Designing a minibinder for a thioesterase domain-containing protein

The target is a thioesterase domain-containing protein from Candidatus Yanofskybacteria.

Target sequence: MNERIDQLRQRFDTEPLVIFMDIKLEKIGKGYAVLTALIRPEFLIAGKRIVQGGVIDVIADFAGVYAAMSTIPVSEEEFHTPAQTLTTHFLRPISGDEHLIRAVALVSDETRGHVIVNVDTYTAAEFAPHVNSNKKASTRICFSKPRKR

Starting binder: SNSSSDSEAVQALQMAFILAAVNGDSDEAIDAAEEYIEDNGLERFSDVDADTLLEILEEFGIEIELQ

Here is the predicted structure of the unmutated complex.
């Protein structure tokens, strides 16, 4: 497991979209991952100072795929399949005046063909970066596993 | 009890546990959970039962709120 986690940490830092959005891997372990992103003007809906829902989905997708990949033993084929489905319930808006987005991903189920991940999205203030808001969004992701054949 | 309700409650506890560990309340708590996973041949964090998570939280004096 430590080998897989080290691999994933190194891989995360090379992802072009992660670099572009400055997303950070705060923590990763067996079937879970926590990602953060500082809120930037580029994330906001024009004229509304509210974070674009697509930004939330991108962060949740990265959190989910890394949580899913962390459950794959080093001796097994790594999957790179994008999400088959991604469903987000946007519960509360994220204001552009907030500081940090935090996504927590947890693998909830696994079948022969799929891995199911739940991702909850929160925010945190600059003066208390470890005190999370009420949940802003809830995302459920289904990742397809590569078929053997 | 209702297995669907219990499953949702357990997941909420698991999420809250992870958040508490990230919040710096105790890195030792998440390390203890990962040690439990390894010692019991479990595959992932969501395999850890609620009673075990609660025992770890109590051991390290961590209080969490479920939402």
């Amino acid at each position: 497991m430590n080998e897989r986690i080290d691999q994933l940490r190194q891989r995360f830092d090379t992802e072009p979209l992660v670099i572009f959005m400055d997303i950070k891997l705060e923590k990763i372990g067996k079937g879970y991952a926590v990602l953060t992103a500082l809120i930037r003007p580029e994330f906001l809906i024009a004229g509304k100072r509210i974070v674009q829902g697509g930004v939330i989905d991108v962060i949740a997708d990265f959190a989910g795929v890394y949580a899913a990949m962390s459950t794959i033993p080093v001796s097994e084929e790594e999957f790179h399949t994008p999400a088959q489905t991604l469903t987000t319930h946007f519960l509360r808006p994220i204001s552009g005046d907030e500081h940090l987005i935090r996504a927590v991903a947890l693998v909830s189920d696994e079948t022969r063909g799929h891995v199911i991940v739940n991702v909850d999205t929160y925010t945190a203030a600059e003066f208390a970066p470890h005190v999370n808001s009420n949940k802003k969004a809830s995302t459920r992701i289904c990742f397809s596993k590569p078929r053997k054949r | 009890s209702n297995s669907s309700s219990d499953s949702e409650a357990v997941q909420a506890l698991q999420m809250a546990f992870i958040l508490a560990a990230v919040n710096g309340d105790s890195d030792e708590a998440i390390d203890a959970a990962e040690e439990y996973i390894e010692d019991n041949g479990l595959e992932r964090f969501s395999d850890v039962d609620a009673d075990t998570l609660l025992e770890i939280l109590e051991e390290f004096g961590i209080e969490i709120e479920l939402q």

All structures and binding changes here are computational predictions, unconfirmed by measurement.

Problem. What do p.Glu34Ile and p.Glu38Asp, in the binder's second helix, do to the starting design?

Solution. Computed binding falls steeply, and no reliable pose emerges. Glu34 originally packs against and hydrogen-bonds to target Tyr32, while Glu38 only grazes target Lys30. Isoleucine cannot make that bond, a plausible cause. The starting design remains the incumbent, the best so far.

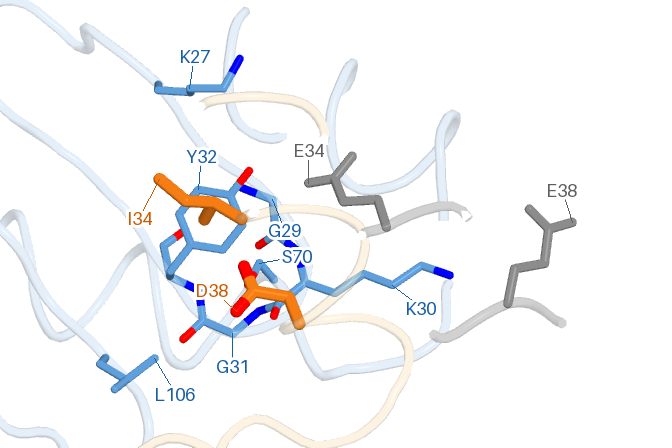
Mutations p.Glu34Ile and p.Glu38Asp, overlaid on the earlier pose near target Lys30 and Tyr32, with old side chains gray, new ones orange and target residues blue. These views use one predicted model apiece and draw its polar contacts as dashes; some don't hold up in repeat predictions, and the text doesn't count them.

Problem. How do p.Gln11Leu and p.Gln14Glu fare in the first helix?

Solution. They are expected to reduce affinity and are dropped. Leu11 trades a hydrogen bond to target Asn118 for packing on Leu106, Ser108 and Asn118. Glu14 still meets target Leu106, and binder Asp27 gains a salt bridge to target Lys27. Placing charge against a leucine may outweigh those gains.

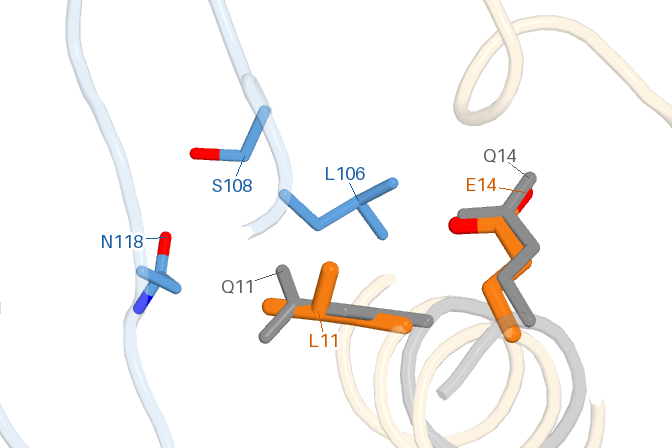
Mutations p.Gln11Leu and p.Gln14Glu beside target Leu106, Ser108 and Asn118.

Problem. What follows from the loop mutations p.Arg44Met and p.Gln67Arg?

Solution. Predicted affinity drops sharply, with no trustworthy pose, so the incumbent stays. Its Arg44 lies against target Thr71 and Val107 and forms a salt bridge with Glu110, while its Gln67 touches target Asn134. Methionine keeps a long chain but lacks the charge, which may matter.

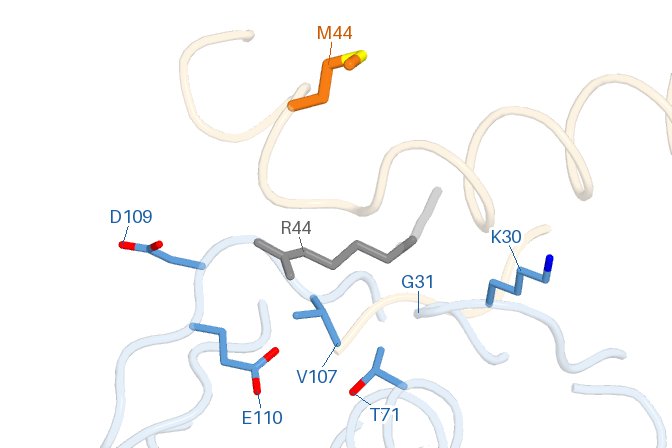
Mutation p.Arg44Met, overlaid on the earlier pose near target Thr71, Val107 and Glu110.

Problem. What happens with p.Arg44Lys and p.Ser46Lys in the same loop?

Solution. Computed binding goes far down, the pose is uncertain, and both are discarded. Lysine keeps the charge at 44 but lacks arginine's broad hydrogen-bonding tip. Ser46 normally touches target Leu106 and bonds to the Val107 backbone, where a long lysine might not fit.

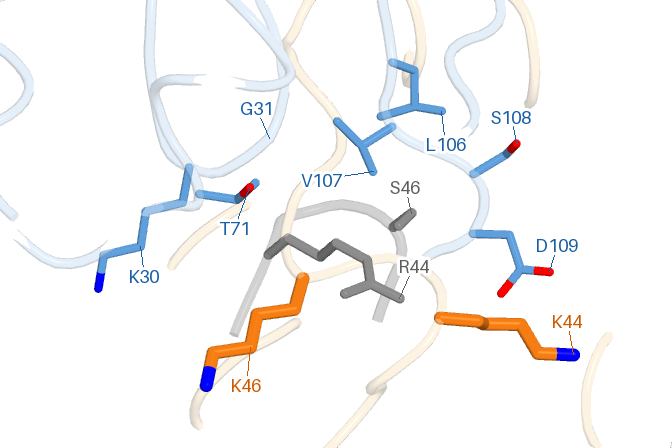
Mutations p.Arg44Lys and p.Ser46Lys, overlaid on the earlier pose near target Thr71, Leu106 and Val107.

Problem. Consider p.Gln11Met in the first helix with p.Phe45Trp in the loop. Which way does affinity move?

Solution. A large loss is predicted, without a dependable pose, and the incumbent stands. Its Phe45 rests on target Tyr32 and Leu106 and bonds backbone to backbone with Lys30. Tryptophan may be too bulky there, though methionine also forfeits Gln11's bond to target Asn118.

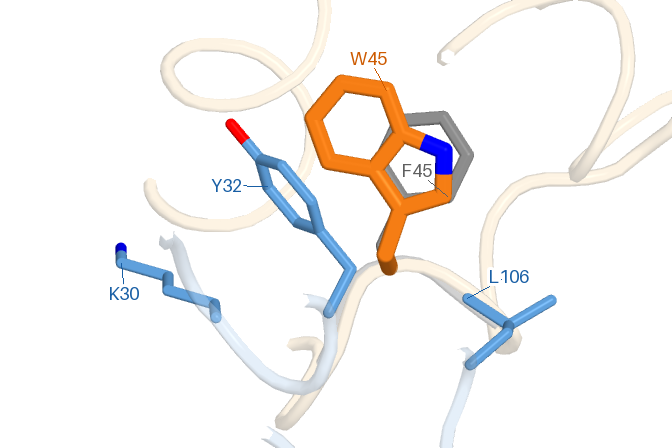
Mutation p.Phe45Trp with target Lys30, Tyr32 and Leu106.

Problem. What about p.Asn23Leu, late in the first helix, with p.Arg44Val?

Solution. This design is expected to reduce affinity greatly, cannot be placed with confidence, and is set aside. Leucine cannot reproduce Asn23's hydrogen bonds to target Asn132 and the His130 backbone. Valine cannot form a salt bridge with target Glu110, so either mutation could be responsible.

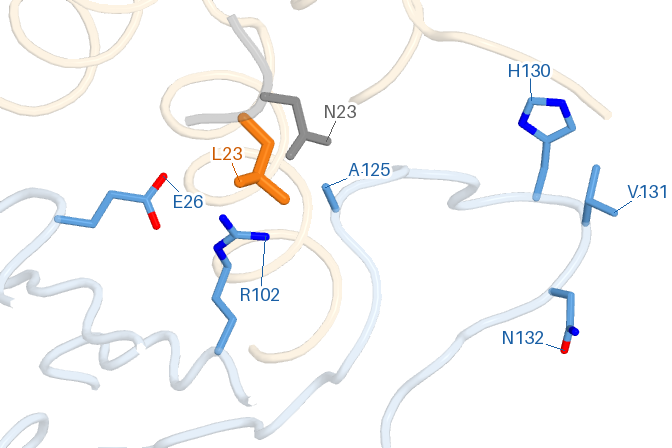
Mutation p.Asn23Leu near target Arg102, His130 and Asn132.

Problem. What is the effect of p.Glu34Asp with p.Phe45Tyr?

Solution. Computed binding goes down markedly, so neither is kept. The shorter Asp34 loses the bond to target Tyr32 and only brushes it and Lys30. Tyr45 preserves phenylalanine's contacts. Binder Asp27 gains its salt bridge, while Gln67 leaves target Asn134. The weakened hold on Tyr32 may contribute, but the added hydroxyl is not ruled out.

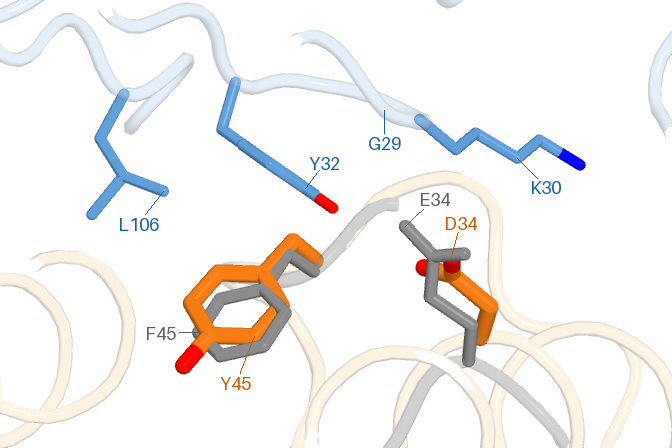
Mutations p.Phe45Tyr and p.Glu34Asp around target Lys30, Tyr32 and Leu106.

Problem. How does the binder respond to p.Met15Ile, in the first helix, and p.Arg44Glu?

Solution. Predicted affinity plunges and no convincing pose remains, leaving the incumbent in place. Met15 normally spreads over target Val104, Leu106, Asn118 and Asp120, which branched isoleucine may cover poorly. Glutamate at 44 would probably repel target Glu110.

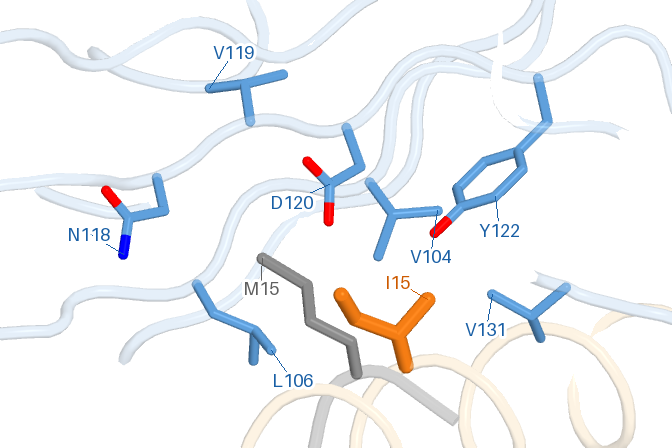
Mutation p.Met15Ile among target Val104, Leu106, Asn118 and Asp120.

Problem. What comes of p.Val22Gln in the first helix and p.Ile30Val in the second?

Solution. Computed binding goes down, and the pair is dropped. Val22 packs on target Glu26, Lys27, Val34 and Arg102, whereas Gln22 only skims Glu26, Lys27 and Val34. The smaller Val30 keeps target Lys27 but loses Tyr32. Contacts with target Asn132 and Asn134 also lapse. Looser packing is a likely explanation.

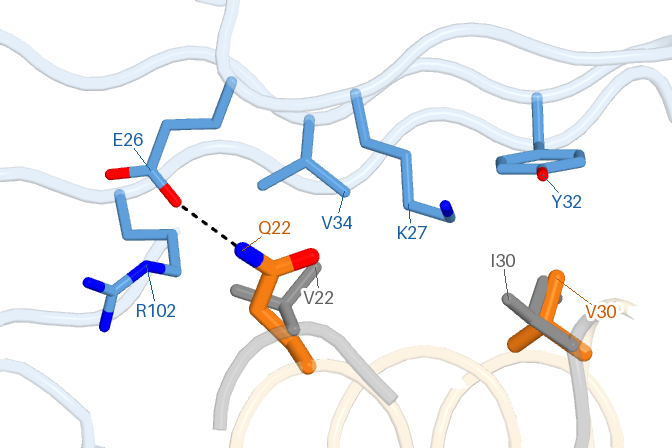
Mutations p.Val22Gln and p.Ile30Val beside target Glu26, Lys27, Tyr32 and Val34.

Problem. How do p.Asn23Met and p.Glu65Asp, the latter in the binder's strand, affect binding?

Solution. They are expected to enhance affinity, and this design becomes the incumbent. Met23 exchanges asparagine's hydrogen bonds for packing on target Arg102, Ala125 and Phe127. Glu65 had no steady contact, but Asp65 bonds to target His130 and pairs its backbone with Pro129 and Val131. Binder Leu66 bonds to target Asn132, Ala16 meets Val131, and Asp27 bridges to Lys27, although contacts with Asn118 and Asn134 are lost. Together, the mutations seem to engage this target loop more fully.

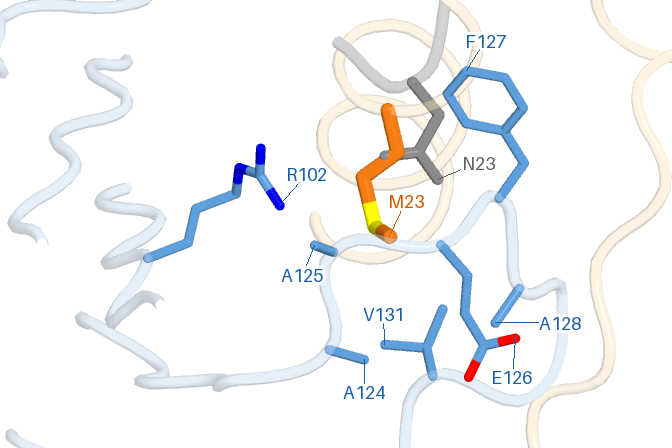
Mutation p.Asn23Met near target Arg102, Ala125 and Phe127.

Problem. What do p.Phe45Glu and p.Ser46Val do in the binder's loop?

Solution. Computed binding collapses, with no reliable pose, so both are rejected. Glutamate would put charge against target Tyr32 and Leu106, which probably favor a nonpolar partner. Valine lacks the serine hydroxyl that can bond to the target's Val107 backbone.

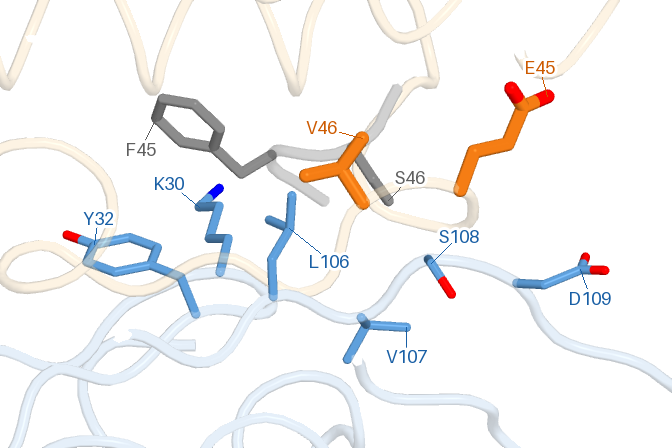
Mutations p.Phe45Glu and p.Ser46Val, overlaid on the earlier pose near target Tyr32, Leu106 and Val107.

Problem. What results from p.Gln11Arg with the loop mutation p.Glu43Lys?

Solution. Computed binding goes up, and both are carried forward. Arg11 packs on target Asn118 in place of glutamine's hydrogen bond, and binder Met15 regains contact with Asn118. Glu43 sat near the like-charged target Glu110, whereas Lys43 merely grazes target Lys30. Relief of that repulsion may explain the gain.

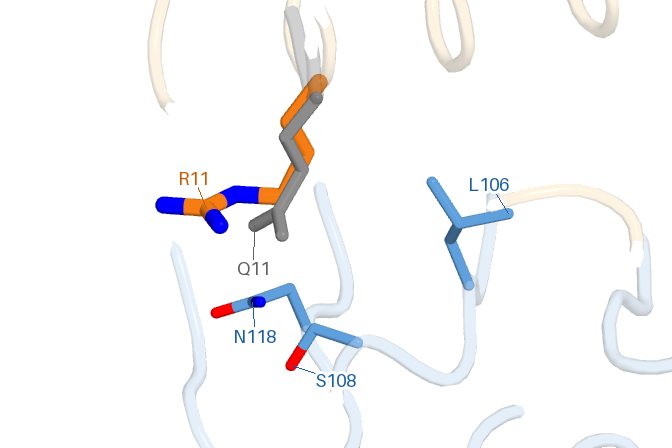
Mutation p.Gln11Arg beside target Leu106, Ser108 and Asn118.

Problem. Now take p.Met23Phe with p.Ile64Leu in the strand. What is the outcome?

Solution. The pair is expected to reduce affinity severely and is dropped. Met23 touches target Ala125 in the incumbent, while Phe23 lies against Arg102 and His130. Neither residue at 64 steadily contacts the target. A rigid ring may fit less well than flexible methionine, but the contacts hardly explain so large a loss.

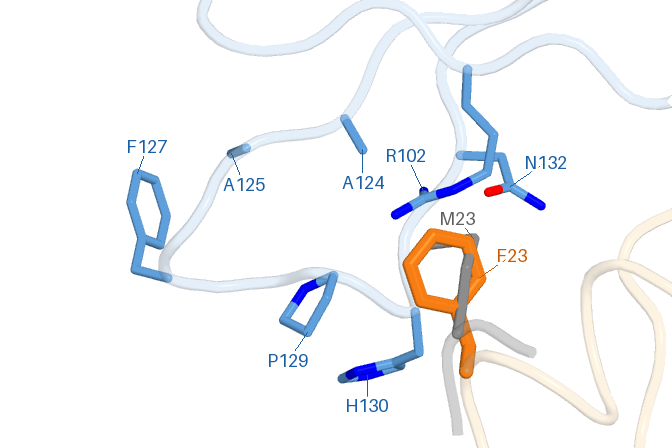
Mutation p.Met23Phe near target Arg102, Ala125 and His130.

Problem. How do p.Ile30Phe and p.Phe45Met fare?

Solution. Predicted affinity rises, giving a new incumbent. Ile30 was touching only target Lys27, whereas Phe30 also reaches Tyr32. Met45 retains the packing on target Tyr32 and Leu106 and the backbone bond to Lys30. Binder Glu34 now packs on target Lys30 and bonds to its backbone. The pair may fit more snugly around Tyr32, though neither mutation can be credited alone.

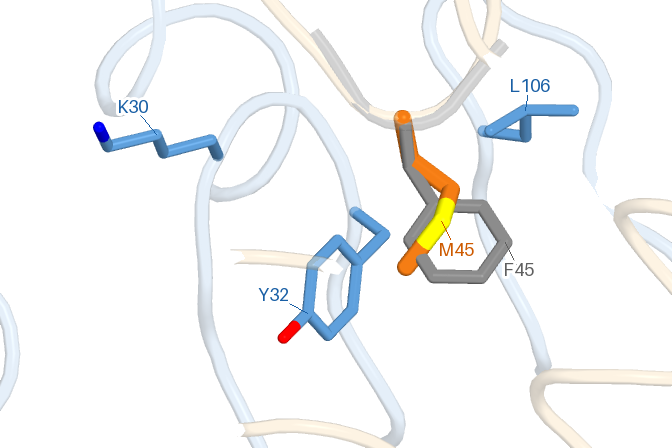
Mutation p.Phe45Met with target Lys30, Tyr32 and Leu106.

Problem. What do p.Arg11Gln and p.Gly24Ala do in the first helix?

Solution. Computed binding is essentially unchanged, so the incumbent stays. Gln11 replaces packing on target Asn118 with hydrogen bonds to it and the Ser108 backbone. Position 24 has no steady contact either way, and added contacts with target Ala125, His130 and Val131 bring no evident benefit. Arginine at 11 therefore seems dispensable.

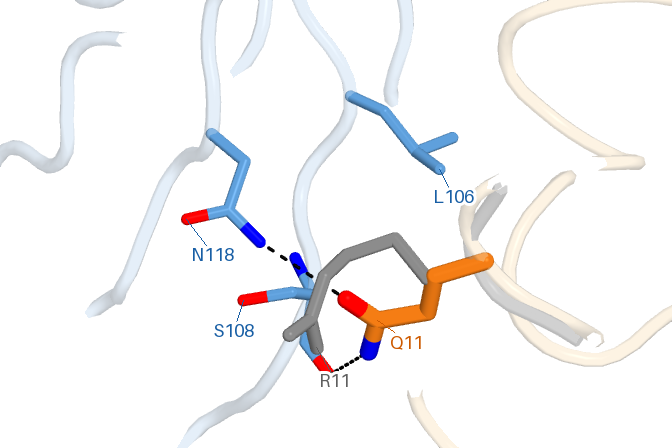
Mutation p.Arg11Gln beside target Ser108 and Asn118.

Problem. Where do p.Leu19Gln, in the first helix, and p.Glu34Trp take the design?

Solution. Computed binding goes steeply down, and both are discarded. Gln19 keeps target Tyr122 but exchanges Val104 for Val131. Trp34 gives up the bonds to target Tyr32 and Lys30, lying instead on Met1, Asn2, Gly29 and Lys30. Binder Glu38 gains a salt bridge to target Lys30, but Arg11 nears the like-charged Arg140 and Val22 leaves Lys27. Losing both hydrogen bonds and nonpolar packing probably hurts.

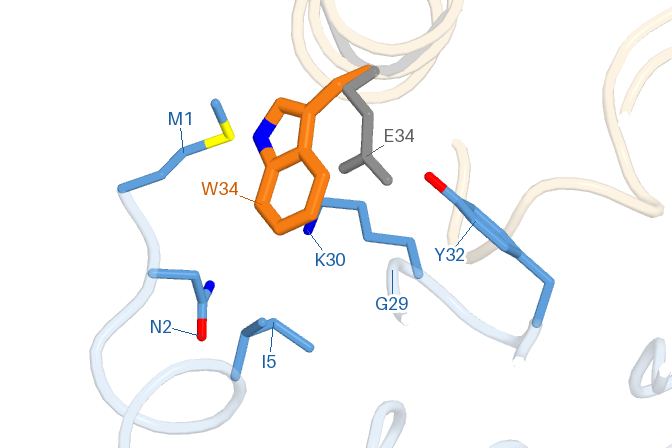
Mutation p.Glu34Trp near target Met1, Asn2, Lys30 and Tyr32.

Problem. What is the effect of p.Met23Glu with p.Glu34Asp?

Solution. They are expected to reduce affinity and are not retained. Position 23 moves from target Glu126 to Val131, perhaps through charge repulsion. This time Asp34 keeps glutamate's contacts with target Lys30 and Tyr32, so a broken bond there cannot be the cause. The first helix also rearranges its contacts, with Gln14 leaving target Leu106 and Met15 leaving Val119.

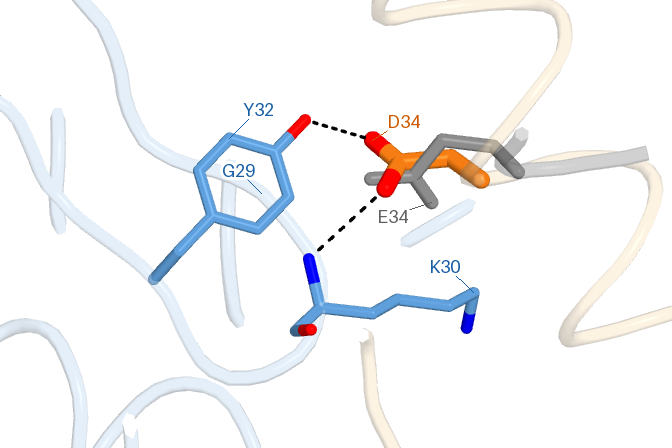
Mutation p.Glu34Asp beside target Gly29, Lys30 and Tyr32.

Problem. What happens with p.Ile37Tyr, in the second helix, and p.Asp65Asn?

Solution. Predicted affinity falls sharply, and the incumbent holds. Ile37 packs on target Lys30, but Tyr37 scarcely meets it, and binder Glu34 loses its packing on Lys30 and Tyr32 and its bond to the Lys30 backbone. Asp65 only skims the target in the incumbent, whereas Asn65 bonds to Pro129, His130 and Val131. The disruption around target Lys30 apparently outweighs those gains.

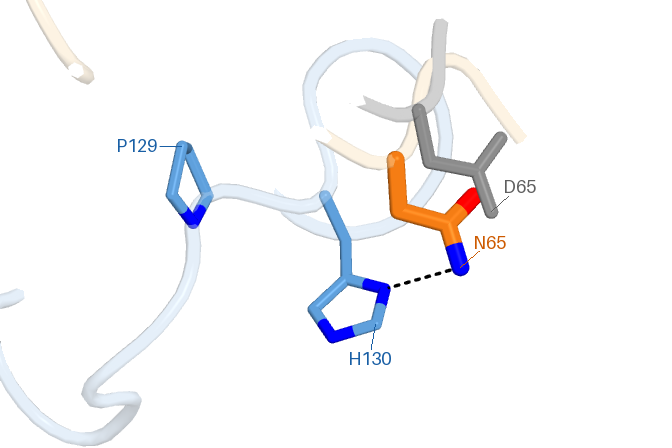
Mutation p.Asp65Asn with target Pro129 and His130.

The best design carries p.Gln11Arg, p.Asn23Met, p.Ile30Phe, p.Glu43Lys, p.Phe45Met and p.Glu65Asp. It has a confidently modelled interface and far better computed binding than the start.

Final binder: SNSSSDSEAVRALQMAFILAAVMGDSDEAFDAAEEYIEDNGLKRMSDVDADTLLEILEEFGIEIDLQ

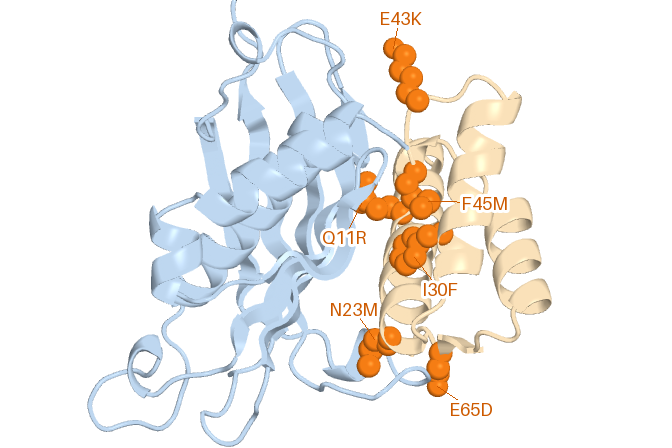
The final complex, with the target pale blue, the binder pale orange and side chains that differ from the start as orange spheres.

What does this target want? Since mutations came in pairs, single-position preferences are inferences. The predictions favor nonpolar coverage of the target's strands around Tyr32, Val34, Val104 and Leu106, supplied by binder Met15, Ile18, Leu19, Val22, Phe30 and Met45. Around this core, they favor binder Glu34 bonding to target Tyr32 and Lys30, Ile37 against Lys30, Asp27 paired with Lys27, Arg44 paired with Glu110, and a small Ser46 bonding to the Val107 backbone. Flexible methionine suits binder position 23, and either arginine or glutamine serves at 11. Asp65 accompanies a gain, though its contacts vary between models.

The predictions argue against replacing binder Arg44 or Glu34, against acidic side chains near target Glu110, against glutamine at binder positions 19 and 22, and against tryptophan, tyrosine or glutamate at 45.